An exposed strand edge poses a double chemical problem: its backbone offers hydrogen bonds only to a well-aligned partner, while the side chains around it need a complementary surface. The target here, the phosphatase-like domain of a beta-lactamase hydrolase-like protein from Rhodospirillales, presents such a strand between helices bearing both charged and nonpolar residues. The binder is a nanobody. All structures and outcomes below reflect how a computational model sees the interface, and none comes from experiment.

Target sequence: MAIRQPAKVGKLLAGEQPSGDDLDVLKAQGVRSVVNLREDGERDRPSIPAEEGRQAEALGLSFVHLPVTVPELSPELVEQFRRTVDALPGPVYVHCGLGQRAVTLALIVDAQDTGASAEDAIRDAERQGFEITPEVKTFIRTQLDRD

Starting nanobody: QVQLQESGGGLVQAGGSLRLSCAASGGTSSIRTMAWFRQAPGKAREFAAGISFGTGRTDYEDSVKGRFTISRDNAKNTMYLQMNSLKPEDTAVYYCAAAKPEIYNPFSSPALYDYWGKGTQVTVSS

Predicted structure:
């Protein structure tokens, strides 16, 4: 597998954009669904979302393209993400380009379920090797530390 | 917007056959996946059969395998469900559903289907 080992975040796997060969490996490891968070027009990727969707379909995987940008992060997007991953057969692999958006949404949903604080969630992401930018940390705090 | 219209329901004796149709209209060039769901009295809506318009791949709920056949006519934007060897347990309202183009293989997950018909009644008498 050319991509790095996915992060395990609650019931979700999160990471980098897979190639077609990577999708075969993820399926063999038990993945049943893929969520692509990249916008149309993003560069430095092995496939556009429609191509990845066709590759996933050919492998019998479920696939959803749910484009996410950091400036457009919102509570409504978090809820849409939750509904999407809850509707998909698991295990679910969520990805963007390098994994920050995927890990962020997965951590927020998992922390909402477990009651973890924003600082615990951020720390766990950083322990798994993901860099979280200050802008994204602010969003995570907004979602998790507002009681 | 995409609109779905079912037809072909009715009353049939056990062991009989029916063919359901679902015609899609309005923005249909982007439909990738369609499915039939059914809802028996007092029960939750459940997946029956699904088909990919792009690949032709089909999937069936176990209780209908070998008896039901889903098919498509891309020229008419129409999906069909041929139901053979019908049983009283097949009595239900049958719904046509379609997923948005960004969703691939939603088959048994009704939350992933955005467009729904109004349903057609199938009643199988013993």

Numbering runs sequentially along each chain and follows no antibody scheme. Initially, the nanobody's CDR3 pairs its backbone with target Phe63 and His65, while CDR2 meets target Glu57. Each step mutates the reference, meaning the best nanobody so far, and is judged against it.

## Step 1: Positions 52 and 57

Alanine in place of Ser52, with tyrosine in place of Arg57, is expected to hurt. Alanine still touches target Glu57 but lacks the hydroxyl that hydrogen-bonds to it. Tyrosine, like arginine, only grazes the target, and it removes a positive charge near that glutamate. Either loss could matter.

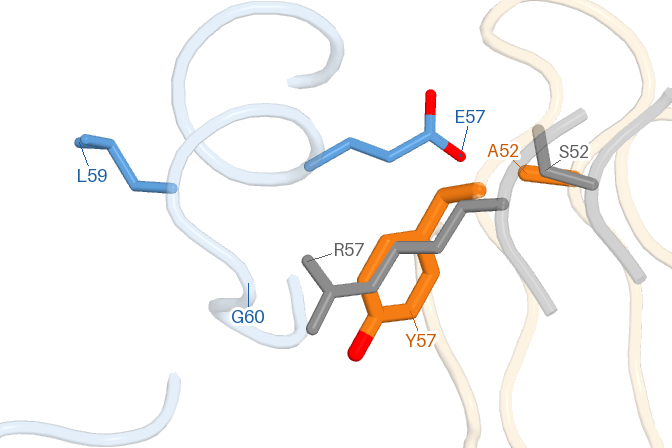
Alanine in place of Ser52 and tyrosine in place of Arg57 near target Glu57, Leu59 and Gly60, with old side chains gray, new ones orange and target residues blue. Each close-up shows one of several predicted models, with close polar atoms joined by dashes; some don't hold up in repeat predictions, and the text doesn't count them.

## Step 2: Positions 32 and 55

Aspartate in place of Arg32 and asparagine in place of Thr55 are expected to hurt greatly. Both original residues lie by target Glu57, the threonine in firmer contact. The variant cannot be placed reliably, so repulsion between the new aspartate and this acidic surface is only a possibility.

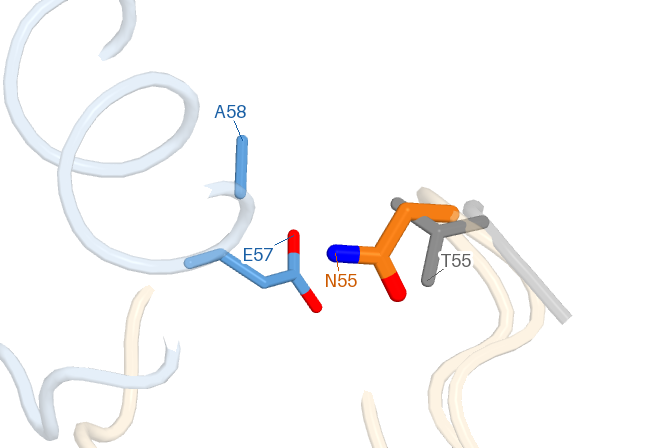
Asparagine in place of Thr55, overlaid on the reference pose beside target Glu57 and Ala58.

## Step 3: Positions 104 and 112

With serine in place of Tyr104 and phenylalanine in place of Leu112, the change is expected to hurt severely. Serine keeps the backbone bond to target Phe63 but loses the ring's contacts with target Gly53, Arg54 and Glu57. Phenylalanine adds target Thr84, and the pose shifts, breaking binder Ser52's hydrogen bond. Losing the tyrosine ring is a plausible cause, though it is not isolated.

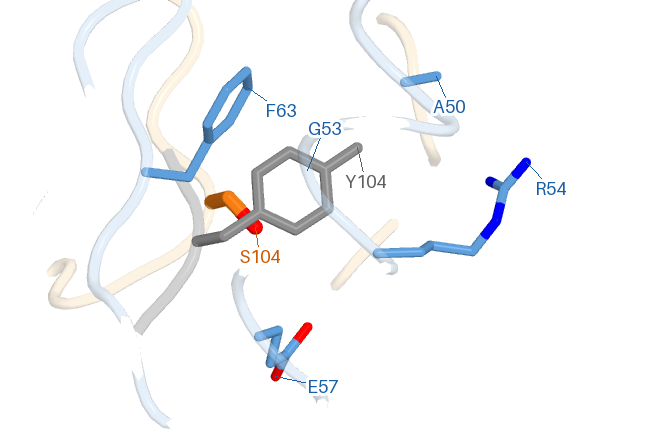
Serine in place of Tyr104, with target Ala50, Gly53, Arg54, Glu57 and Phe63.

## Step 4: Positions 57 and 112

Putting leucine in place of Arg57 and valine in place of Leu112 is expected to hurt badly. No dependable pose emerges. Valine may be too short to reach target Ala87 and Leu88 as Leu112 does, and a positive charge near target Glu57 again disappears.

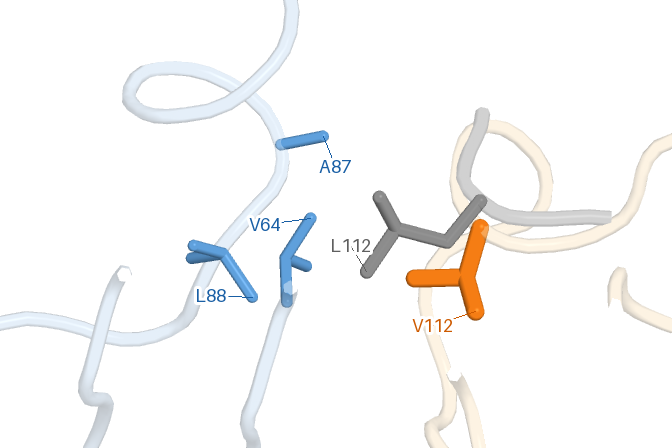
Valine in place of Leu112, overlaid on the reference pose with target Val64, Ala87 and Leu88.

## Step 5: Positions 104 and 112

Tryptophan in place of Tyr104, together with alanine in place of Leu112, is expected to hurt greatly. The variant's placement is uncertain. The larger ring may fit poorly between the target's helix and Phe63, while alanine offers little to cover target Ala87 and Leu88.

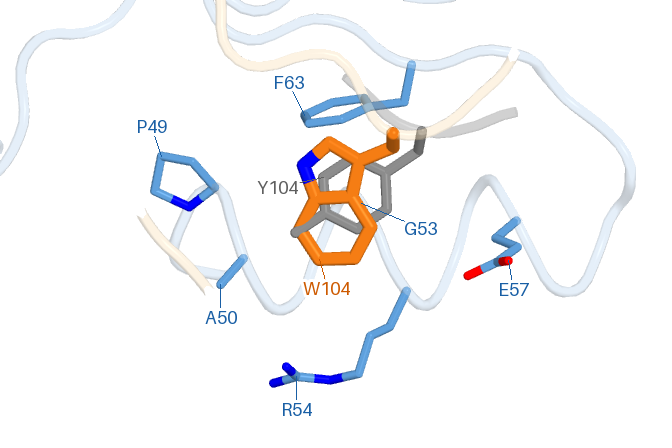
Tryptophan in place of Tyr104, among target Pro49, Ala50, Gly53, Arg54, Glu57 and Phe63.

## Step 6: Position 102

Threonine in place of Glu102 is expected to help, and it enters the reference. The backbone bond to target His65 survives, although packing against that histidine is lost. As the pose shifts, binder Arg32 forms a salt bridge with target Asp40 and rests on target Pro67, and binder Arg57 pairs with target Glu57. In exchange, binder Ser52 and Tyr104 release that glutamate, and Tyr104 also leaves target Arg54. Threonine's preference for extended backbone, or the removal of a negative charge, may favor this arrangement.

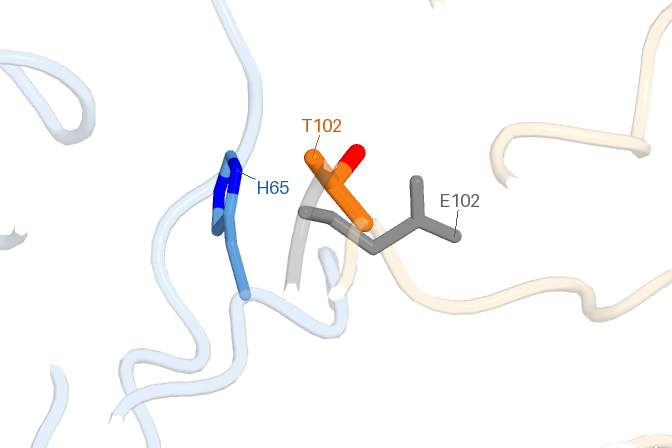
Threonine in place of Glu102, beside target His65.

## Step 7: Position 111

On its own, glycine in place of Ala111 is expected to hurt severely. Alanine sits against target Ala87, whereas the variant has no trustworthy pose. Removing the methyl group may both sacrifice that contact and loosen the loop.

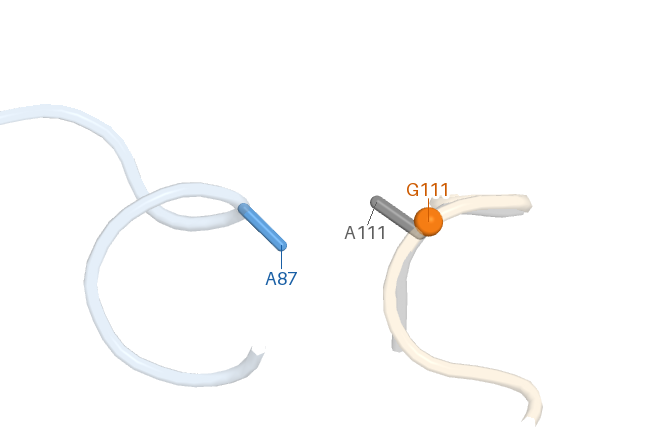
Glycine in place of Ala111, overlaid on the reference pose near target Ala87.

## Step 8: Positions 101 and 111

Valine in place of Pro101, combined with glycine in place of Ala111, is expected to help, and both are carried forward. Proline contacts target Val64 and Leu66, valine keeps only Leu66, and glycine just brushes target Arg83 and Ala87, so contacts do not explain the gain. Valine is the only difference from the preceding variant. Perhaps it lets the loop adopt a strand-like shape in which glycine is tolerated.

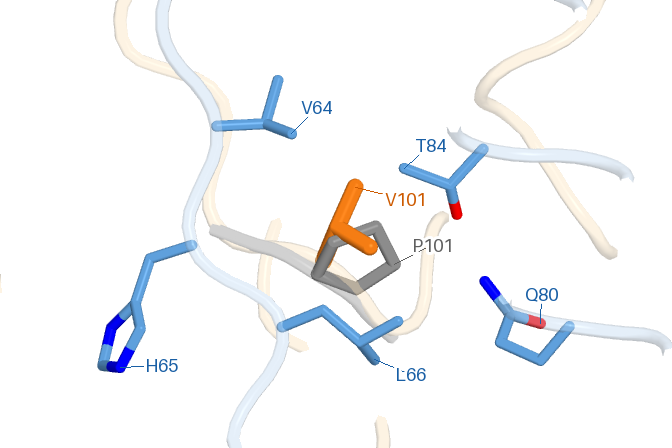
Valine in place of Pro101, with target Val64, His65, Leu66, Gln80 and Thr84.

## Step 9: Positions 101 and 114

Little change is expected from isoleucine in place of Val101 and threonine in place of Asp114, so the reference stands. Isoleucine adds contact with target Val64, while threonine exchanges a salt bridge to target Arg83 for a hydrogen bond and packing. Binder Lys100 and Leu112 lose target Gln80 and Val64, respectively. Gains and losses may cancel.

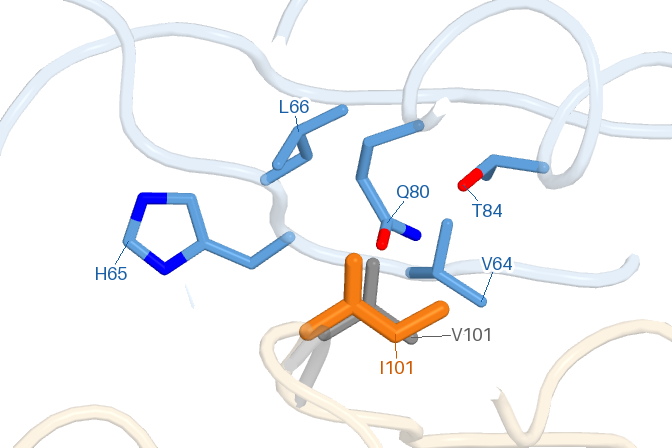
Isoleucine in place of Val101, with target Val64, His65, Leu66, Gln80 and Thr84.

## Step 10: Positions 102 and 103

Lysine in place of Thr102 and tryptophan in place of Ile103 are expected to hurt badly. In the reference, Thr102 pairs with the backbone of target His65, and Ile103 skims target Phe63 and Val64. Bulkier side chains might disturb this pairing, but there is no reliable pose to confirm it.

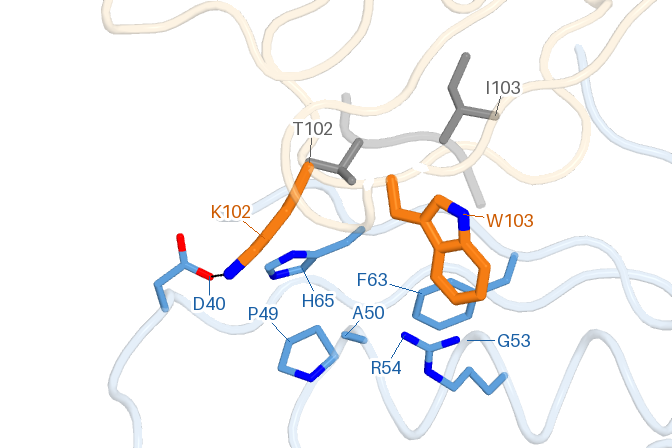
Lysine in place of Thr102 and tryptophan in place of Ile103, with target residues including Asp40, Phe63 and His65.

## Step 11: Position 106

Introducing lysine in place of Pro106 is expected to hurt. Lysine leans on target Ser62, which proline scarcely reaches, but neighboring binder Asn105 trades its backbone bond with target Phe63 for a bond to the backbone of target Leu61. Proline's rigidity probably helps align its neighbor with the strand.

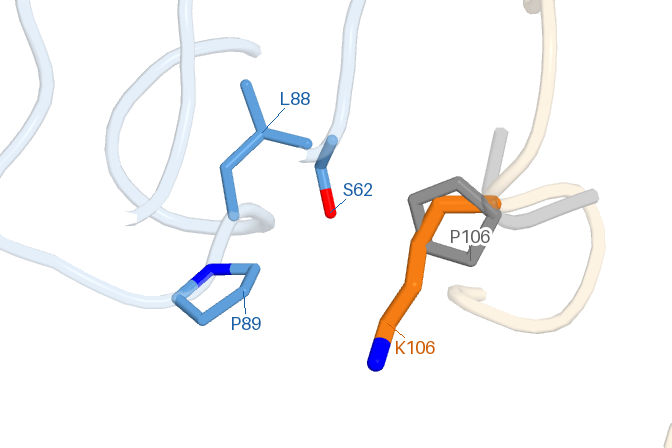
Lysine in place of Pro106, near target Ser62, Leu88 and Pro89.

## Step 12: Positions 103 and 112

Together, proline in place of Ile103 and tyrosine in place of Leu112 are expected to hurt greatly. Position 103 stays peripheral, and tyrosine keeps leucine's contacts except target Thr84. Elsewhere, binder Tyr104 leaves target Pro49, and binder Asn105 again switches from target Phe63 to Leu61. Proline may distort the paired segment, or the larger tyrosine may displace it.

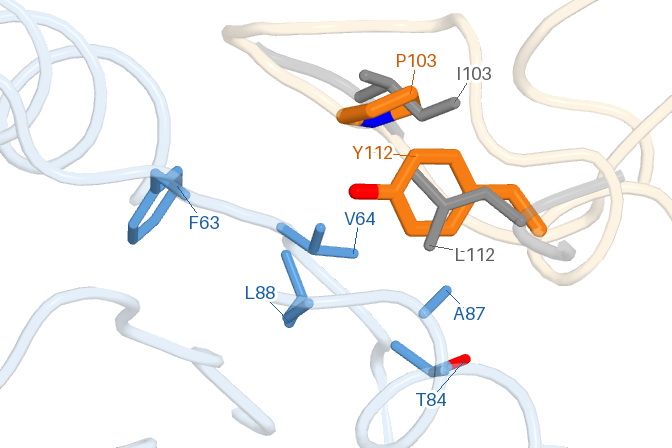
Proline in place of Ile103 and tyrosine in place of Leu112, with target Phe63, Val64, Thr84, Ala87 and Leu88.

## Step 13: Positions 32 and 101

Leucine in place of both Arg32 and Val101 is expected to hurt. Leu101 extends its reach from target Leu66 to Val64 and Thr84, but Leu32 makes no lasting contact, abandoning target Asp40 and Pro67. The extra nonpolar contact apparently does not repay the lost salt bridge.

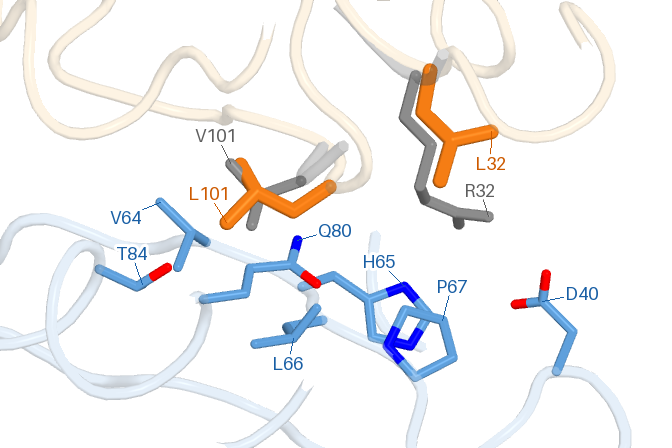
Leucine in place of Arg32 and Val101, with target residues including Asp40, Val64, Leu66, Pro67 and Thr84.

## Step 14: Positions 105 and 114

Serine in place of Asn105 and asparagine in place of Asp114 are expected to help, and both join the reference. Serine gives up contact with target Ser62 but preserves the backbone bond to target Phe63. Neutral Asn114 hydrogen-bonds to target Gln80, and target Arg83, formerly paired with the aspartate, now bonds to the backbone of binder Tyr113. This rearranged network may explain the gain, although neither mutation is tested alone.

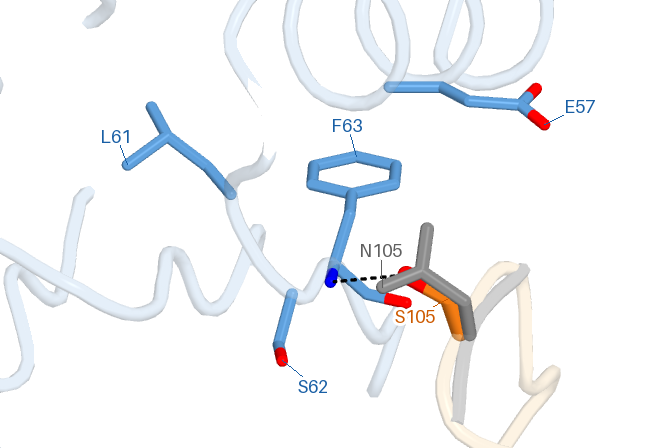
Serine in place of Asn105, beside target Glu57, Leu61, Ser62 and Phe63.

## Step 15: Positions 103 and 114

The combination of valine in place of Ile103 and alanine in place of Asn114 is expected to hurt. Valine makes the same glancing contacts as isoleucine. Alanine touches target Arg83 but cannot keep the hydrogen bond to target Gln80, and binder Leu112 loses target Val64. Both losses may contribute.

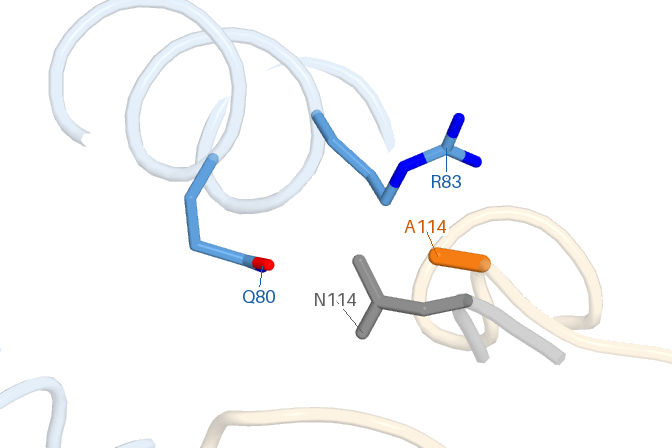
Alanine in place of Asn114, with target Gln80 and Arg83.

## Step 16: Positions 102 and 106

Asparagine in place of Thr102, alongside glutamine in place of Pro106, is expected to hurt severely. The new residues add hydrogen bonds to target His65 and Ser62, respectively, yet binder Ser105 loses its backbone bond to target Phe63. As in step 11, removing proline coincides with broken pairing, suggesting that alignment outweighs added side-chain bonds.

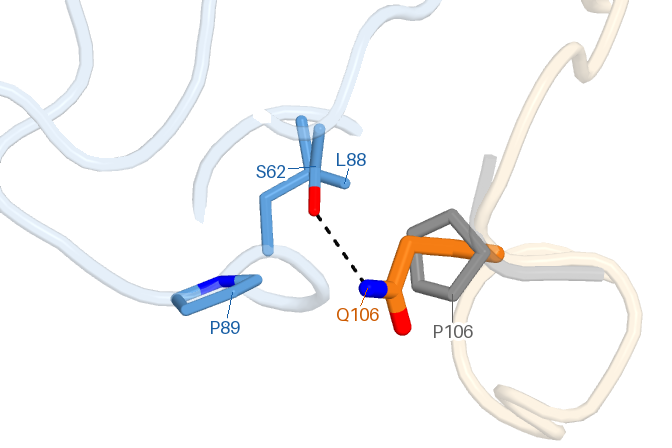
Glutamine in place of Pro106, near target Ser62, Leu88 and Pro89.

## Step 17: Position 105

Isoleucine in place of Ser105 is expected to make little difference and is not kept. The backbone bond to target Phe63 persists and isoleucine reaches target Glu57 and Ser62, while binder Tyr104 loses target Gly53. The backbone seems to matter more here than side-chain size.

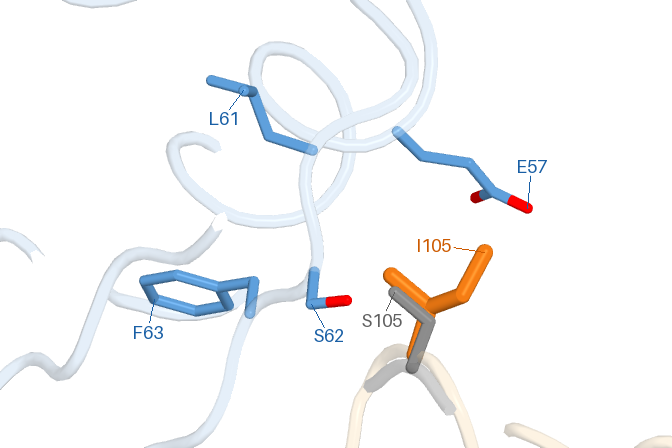
Isoleucine in place of Ser105, beside target Glu57, Leu61, Ser62 and Phe63.

## Step 18: Positions 101 and 114

Serine in place of Val101 with glutamine in place of Asn114 is expected to hurt. Valine now contacts target Val64 and Leu66, and the smaller, polar serine retains only Leu66. Glutamine touches target Gln80 without hydrogen-bonding, perhaps because it is too long. Binder Tyr113 also loses its bond to target Arg83, and binder Tyr104 leaves target Pro49.

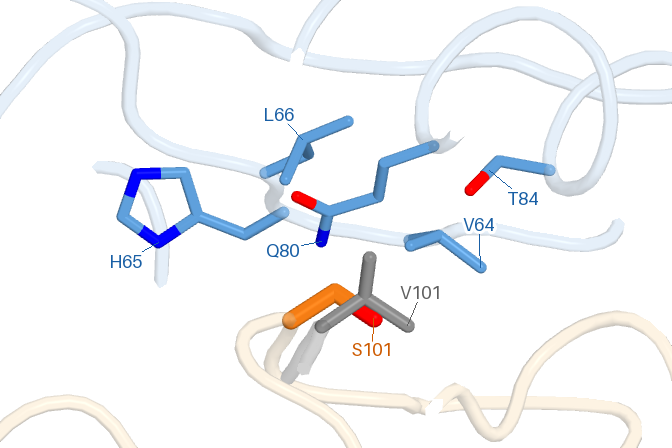
Serine in place of Val101, with target Val64, His65, Leu66, Gln80 and Thr84.

## What the predictions favor

The best design is that of step 14, carrying Val101, Thr102, Ser105, Gly111 and Asn114. It is predicted to be far better than the starting nanobody, and its interface is modelled with confidence.

Its sequence is: QVQLQESGGGLVQAGGSLRLSCAASGGTSSIRTMAWFRQAPGKAREFAAGISFGTGRTDYEDSVKGRFTISRDNAKNTMYLQMNSLKPEDTAVYYCAAAKVTIYSPFSSPGLYNYWGKGTQVTVSS

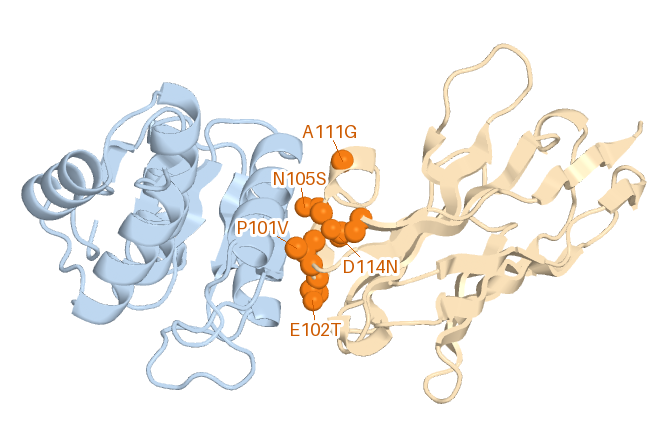
The whole complex, with the target pale blue, the nanobody pale orange and side chains that differ from the start as orange spheres.

The predictions favor a CDR3 whose backbone pairs with the target strand, position 102 with His65 and positions 104 and 105 with Phe63. Threonine suits position 102 better than glutamate, position 105 accepts serine or isoleucine, and Pro106 appears to maintain the alignment.

Around that pairing, they favor nonpolar side chains of fitting size. Binder Tyr104 covers target Pro49, Ala50, Gly53 and Phe63. Valine, or possibly isoleucine, at 101 meets target Val64 and Leu66, and binder Leu112 lies among target Val64, Thr84, Ala87 and Leu88. At the polar rim, binder Arg32 and Arg57 complement target Asp40 and Glu57, binder Asn114 bonds to target Gln80, and binder Ser109 bonds to the backbone of target Ala87.

Every variant that replaces either arginine, Ile103, Tyr104 or Leu112 is predicted to be worse, although each carries a second mutation. Glycine at 111 is favored with Val101 but not with Pro101. More generally, the predictions argue against gaining side-chain contacts at the expense of the backbone pairing or the binder's arginine salt bridges.